# A nanobody against a helical patch of a DUF1801 protein

The surface this nanobody covers, on a DUF1801 domain-containing protein from a Chloroflexota bacterium, is helical and largely nonpolar. Several alanines, a proline, a valine and a leucine make up most of it, joined by a threonine, a serine and a glutamate.

Target sequence: MADSAALEAGVNRLLEEHPPGLQAIERALRATIQAAFPSAIEQVDFGNKLIAFGHSMKIRGLLFAIIAHKEHVNLQLADGADLADPTGLIEGTGKRIRHVKIRSVEAASSPGVVALILAQLAARPAA

Starting nanobody sequence: DVQLVESGGGLVQPGGSLRLSCAASESIFSNSVMAWYRQGPGEQRELVAVILINGTAFYADSVKGRFTISRDNAKNMVYLLMSNLRPEDTAVYYCNRLFGRPWGQGTQVTVSS

In silico complex, binder last:
């Protein structure tokens, strides 16, 4: 059970280090993940500078991460290499882990992004 | 097996409105994420709108603010209300569960002056 106040303070502290445009994208993507995955356990990882989402914080329970880059935000997908990707959004060369580059608030809430979040949930259901 | 029937398409002038309907042969919509797709001439099928089980909806940028996806689980129906239609919206429209198979016949929407 996450402490909502502590989580929100951590998210705000992480994101305030980023340019306002990236903050807006990160917050929109976070809201999209929360809408599609309301049971998510969410944690700010200050060491790796990301927000993690999963059924648990164990490696096999982690499904998504929000990671800021210089000019975009990545949605990391734990099983991205294996997901159905009808809009062709998935990038990367990892054996399993892949990502989607998100460059706008509008893209962060797109149906294609929602579809990938749901596909990842289906690929790695709660134990 | 679930059969899907799209309806409500037609010929409409730019700026017009249409309401598309999606009916299933079985009562499975209440437990499924539903979507509308479209395929324009010579184009790949694209995802237009998604509606979650709890009713939260997401839209492609090209239709946001003009299209509304909704569901009526009691009637086993999903709808797409399209307003302020543009020639670029001309396509065959399909509904399905997200990533579902098989596809229905779709319903043609043609927007021309």
């Amino acid at each position: 059970m996450a402490d909502s106040a502590a989580l929100e303070a951590g998210v705000n502290r992480l994101l305030e280090e980023h340019p306002p445009g990236l903050q807006a994208i990160e917050r929109a993507l976070r809201a999209t993940i929360q809408a599609a995955f309301p049971s998510a356990i969410e944690q700010v990882d200050f060491g790796n500078k990301l927000i993690a989402f999963g059924h648990s914080m164990k490696i096999r329970g982690l499904l998504f991460a929000i990671i800021a880059h210089k000019e975009h935000v990545n949605l990391q997908l734990a099983d991205g290499a294996d997901l159905a990707d009808p809009t062709g959004l998935i990038e990367g060369t990892g054996k399993r882990i892949r990502h989607v580059k998100i460059r706008s608030v509008e893209a962060a809430s797109s149906p294609g992004v929602v579809a990938l979040i749901l596909a990842q949930l289906a690929a790695r259901p709660a134990a | 097996d679930v059969q899907l029937v799209e309806s409500g398409g037609g010929l409409v002038q730019p700026g017009g409105s249409l309401r598309l309907s999606c009916a299933a042969s079985e009562s499975i919509f209440s437990n499924s994420v539903m979507a509308w797709y479209r395929q324009g001439p010579g184009e790949q099928r694209e995802l237009v709108a998604v509606i979650l089980i709890n009713g939260t909806a997401f839209y492609a940028d090209s239709v946001k603010g003009r299209f509304t996806i909704s569901r009526d689980n009691a009637k086993n129906m999903v709808y797409l209300l399209m307003s302020n239609l543009r020639p670029e919206d001309t396509a065959v429209y399909y509904c399905n569960r997200l990533f579902g198979r098989p596809w229905g016949q779709g319903t043609q929407v043609t927007v021309s002056s």

Every structure and every effect on binding described here comes from calculation, not experiment. Residues are numbered sequentially along each chain, without an antibody numbering scheme.

Initially, the binder's L47, V50 and F58 gather around target P111, while its D61 lies against target E106. Binder V33, L98 and F99 cover the region around target A115 and L118. Each variant is compared with its parent, the best design up to that point.

## CDR2 and CDR1 along the P111–L118 stretch of the target

F58P, in CDR2, is predicted to weaken binding greatly. The parent's phenylalanine rests on target S109, P111 and V114, whereas the variant cannot be placed reliably on the target. Proline removes the aromatic surface and constrains the backbone, and either could be responsible.

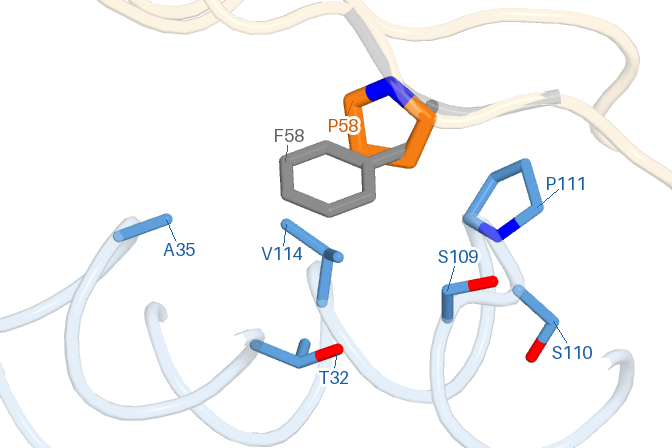
F58P overlaid on the parent's pose, with the old side chain gray, the new one orange and target residues, including S109, P111 and V114, blue. These views use one predicted model apiece and draw its polar contacts as dashes; only those that persist from model to model count as bonds in the text.

V33L, in CDR1, is strongly disfavored by the calculation. Valine sits against target L118, and with leucine the binding mode becomes uncertain. Both are hydrophobic, so the likely difficulty is finding room for the longer side chain.

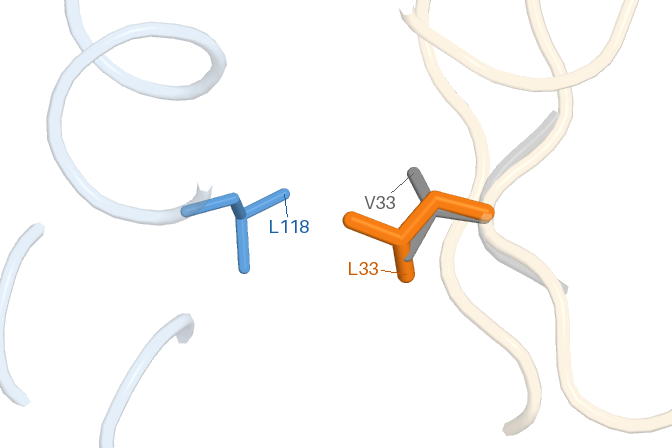
V33L overlaid on the parent's pose beside target L118.

With V50Q, in CDR2, predicted affinity is much lower. Valine meets the ring of target P111, but no convincing complex emerges with glutamine. A longer, polar side chain probably fits poorly against a ring that offers its amide no hydrogen bond. The starting design remains the parent.

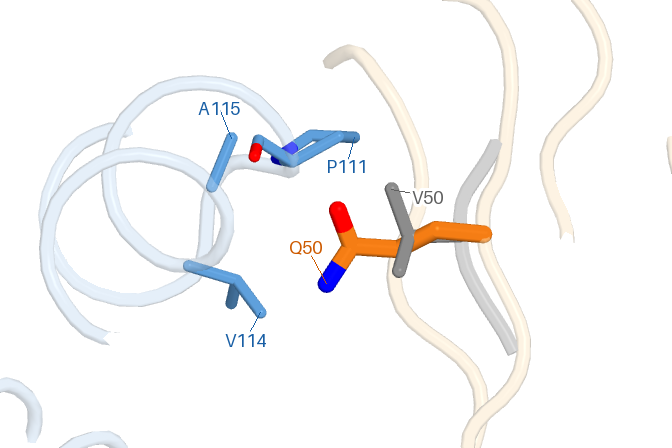
V50Q overlaid on the parent's pose near target P111, V114 and A115.

## CDR3 and the surface around target A115

Y59L/L98V, in CDR2 and CDR3 respectively, is predicted to improve binding and becomes the parent. Binder Y59 skims target S109, S110 and P111, while leucine there brushes only P111. V98 keeps the contacts with target A115 and L118, and elsewhere binder L52 gains one with target A35. The shorter valine may let the surfaces settle together, although this pair alone cannot assign the credit.

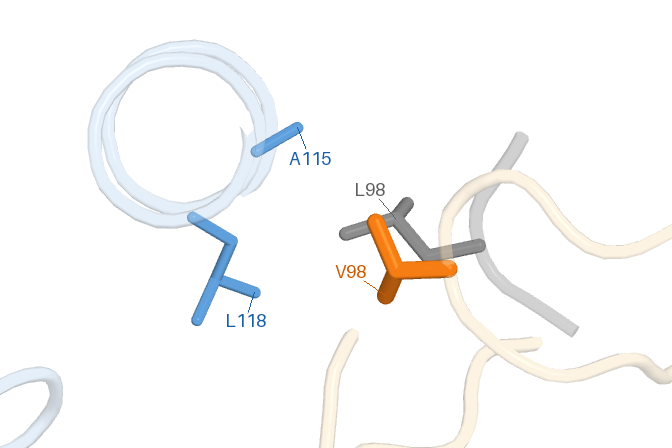
L98V with target A115 and L118.

F58S/F99W, again spanning CDR2 and CDR3, is predicted to destabilize the complex severely. In this parent, F58 covers target T32 as well as S109, P111 and V114, and F99 lies on target A115, L118 and A119. The variant has no well-defined placement. Serine gives up nonpolar surface and tryptophan adds bulk, so either could be at fault.

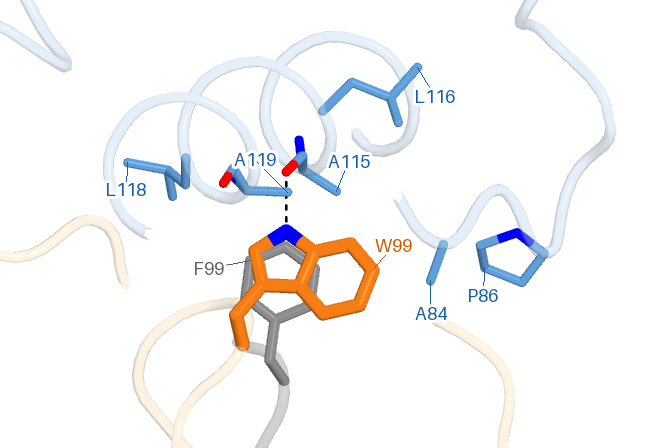
F99W with target residues including A115, L118 and A119.

F99N, in CDR3, is predicted to strengthen binding and is carried forward. The phenylalanine's contacts with target A115, L118 and A119 give way to a hydrogen bond from asparagine to the backbone of A115. Alanine shields its main chain only lightly, which may explain why a compact polar group suits this spot better than a large ring.

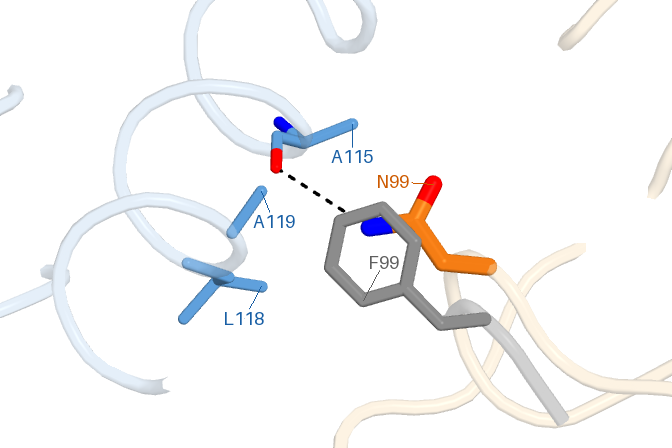
F99N with target A115, L118 and A119.

## CDR2 over target P111 and V114

The CDR2 pair F58M/L59Q is predicted to impair binding badly. Neither the ring's contacts with target T32, S109, P111 and V114 nor the leucine's light touch on P111 has a dependable counterpart in the variant. Flexible methionine may be a poor substitute for a flat ring, but the glutamine could also contribute.

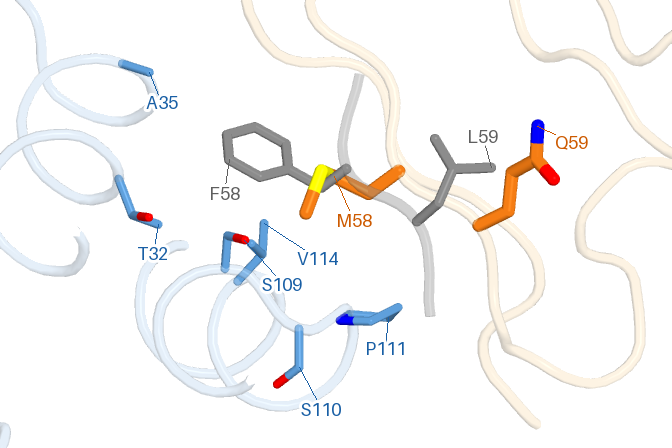
F58M/L59Q with target residues including T32, S109, P111 and V114.

F58I alone gives a far lower predicted affinity, so the parent stands. Where phenylalanine spans target T32, S109, P111 and V114, isoleucine leaves the nanobody's position unresolved. Hydrophobicity alone seems insufficient here, presumably because a short, branched side chain lacks the reach and flat face of the ring.

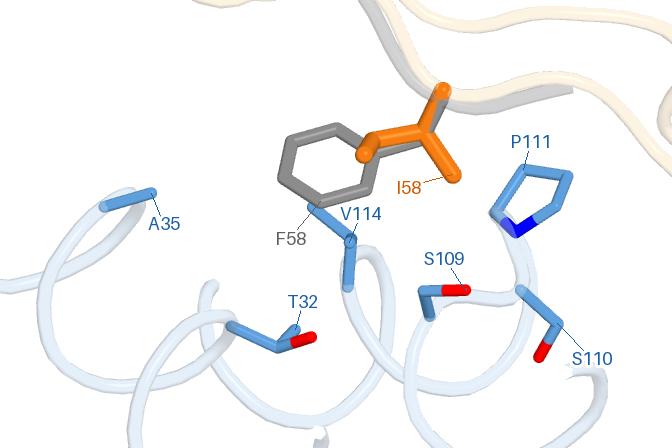
F58I overlaid on the parent's pose near target T32, S109, P111 and V114.

## The loops facing target L118 and A35

V33A, in CDR1, is predicted to stabilize the complex greatly and joins the parent. Valine presses on target L118, whereas alanine only grazes it, so added contact at this position cannot explain the gain. Together with V33L, the result suggests that space is tight and that a small residue lets the rest of the interface seat better.

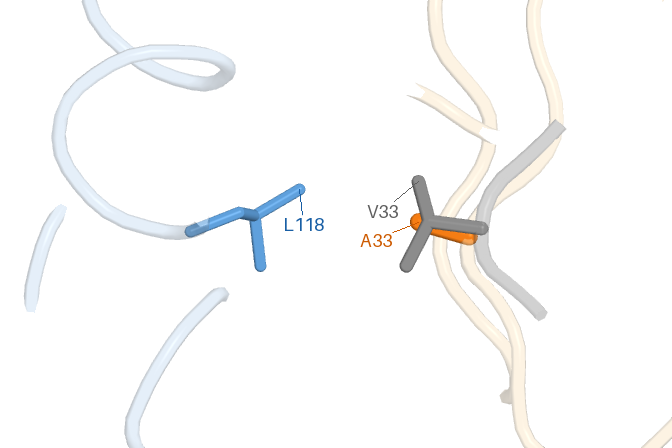
V33A with target L118.

The calculation heavily disfavors L52H/F58Q, both in CDR2. The parent sets L52 against target A35 and F58 against the patch around target P111, but the variant finds no clear binding mode. Both substitutions bring polar groups to mostly nonpolar contacts, a plausible cost that cannot be divided between them.

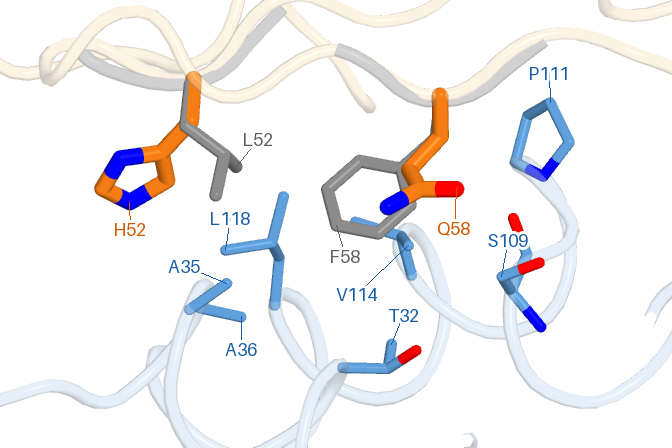
L52H/F58Q overlaid on the parent's pose near target T32, A35, P111 and V114.

S30R/T56I, in CDR1 and CDR2 respectively, leaves predicted affinity essentially unchanged and is not kept. Neither serine nor arginine at binder position 30 engages the target consistently. Isoleucine at 56 turns a glancing contact with target A35 into a fuller one, yet the pair gains no evident advantage.

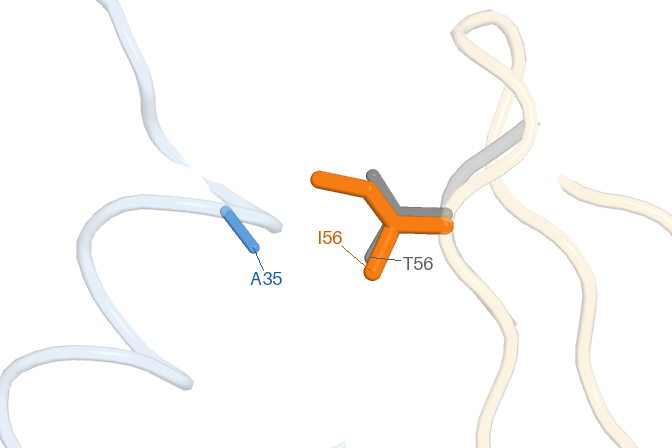
T56I with target A35.

A33L/F58K, in the same two loops, is predicted to weaken binding sharply. In the parent, A33 grazes target L118 and F58 covers the patch around target P111; the variant's contacts cannot be assigned with confidence. Leucine at 33 is disfavored alone in the starting design, and lysine brings a charge to a largely nonpolar site, so both may hurt.

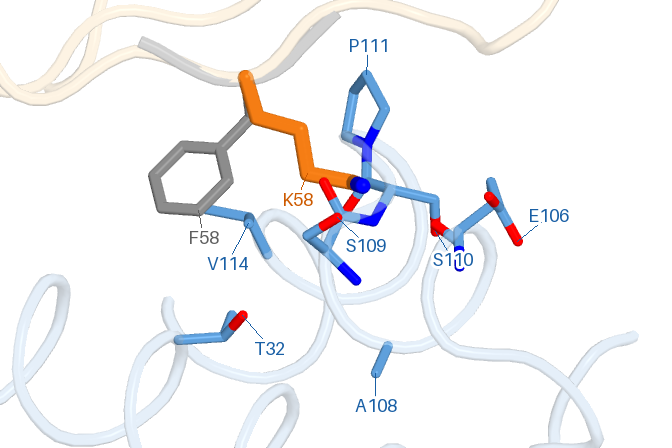
F58K overlaid on the parent's pose near target T32, E106, S109, P111 and V114.

For L52V/V98M, in CDR2 and CDR3, predicted affinity is far lower. The parent's L52 meets target A35 and its V98 meets target A115 and L118, while the variant has no reliable fit. Valine may fall short of A35, or methionine may crowd the helix, but the pair does not distinguish these possibilities.

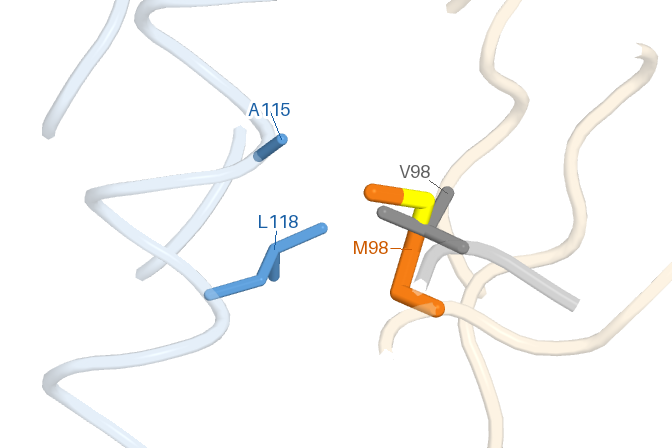
V98M with target A115 and L118.

## The CDR2 face between target A35 and P111

L52F/F58Y is predicted to destabilize the complex markedly. Binder L52 on target A35 and F58 around target P111 give way to an ill-defined arrangement. Tyrosine adds only a hydroxyl, but phenylalanine adds bulk at 52 at the same time, so whether tyrosine alone would be tolerated remains open.

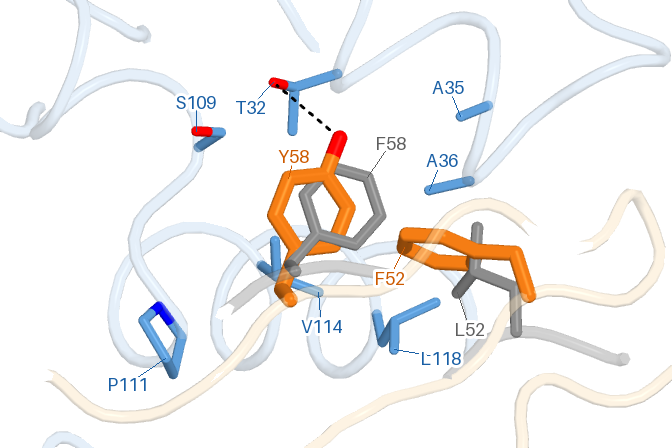
L52F/F58Y with target residues including T32, A35, P111 and V114.

F58I, now in the parent carrying A33, is again predicted to impair binding severely. Nothing trustworthy replaces the ring's contacts with target T32, S109, P111 and V114. The gain in CDR1 apparently does not relieve the dependence on this phenylalanine.

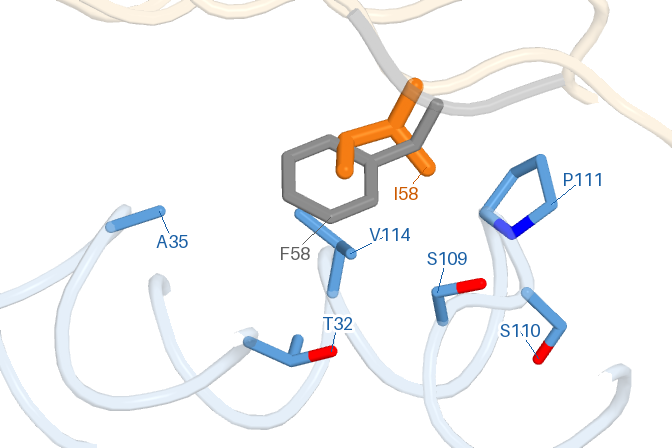
F58I with target residues including T32, S109, P111 and V114.

L59Y, which restores the original CDR2 residue, is predicted to leave binding about the same, and the parent keeps leucine. Either side chain makes only marginal contact with target P111. This indifference suggests that L98V supplies the earlier gain from Y59L/L98V, although the surrounding sequence has since changed.

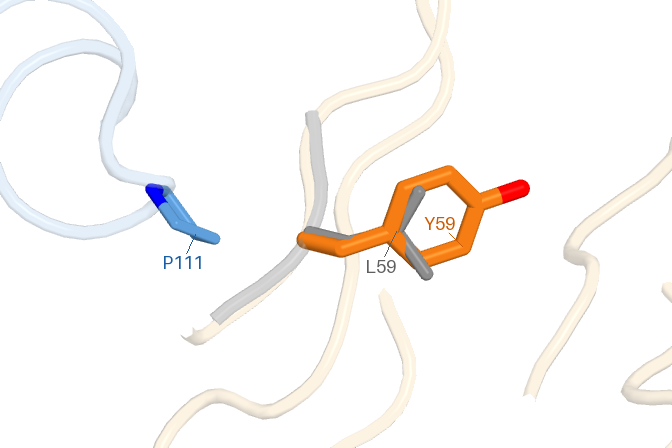
L59Y with target P111.

## The interface as a whole

The best design carries V33A/Y59L/L98V/F99N. Its predicted affinity is much higher than that of the starting nanobody, and its interface is modelled with confidence.

Final nanobody sequence: DVQLVESGGGLVQPGGSLRLSCAASESIFSNSAMAWYRQGPGEQRELVAVILINGTAFLADSVKGRFTISRDNAKNMVYLLMSNLRPEDTAVYYCNRVNGRPWGQGTQVTVSS

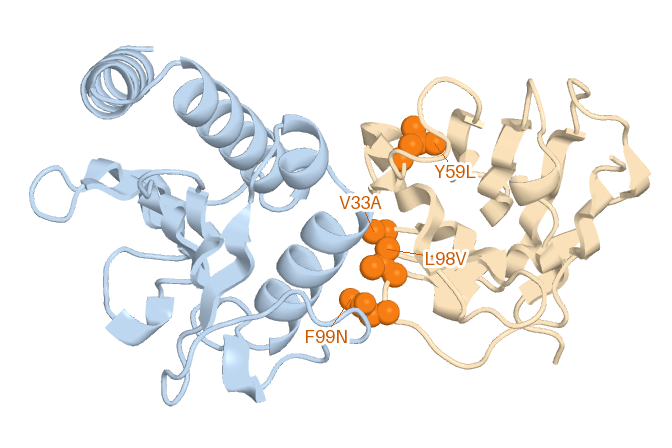
The final complex, with the target pale blue, the binder pale orange and side chains that differ from the start as orange spheres.

The predictions favor a nonpolar cluster around target P111, formed by the binder's framework L47 and CDR2 residues V50 and F58. Phenylalanine at 58 also reaches target T32, S109 and V114, and every variant lacking it is strongly disfavored, though only proline and isoleucine are tested alone. Binder L52 on target A35 is worth retaining, with the caution that its replacements all come in pairs. Framework D61 lies against target E106 but, like L47, is never varied.

Toward target A115 and L118, the calculation prefers compact binder side chains: alanine at 33, probably valine at 98, and at 99 an asparagine that hydrogen-bonds to the target backbone. Binder positions 30, 56 and 59 appear to matter little among the residues tried. The changes the predictions argue against are added bulk at 33, a long polar side chain at 50 and loss of the phenylalanine at 58.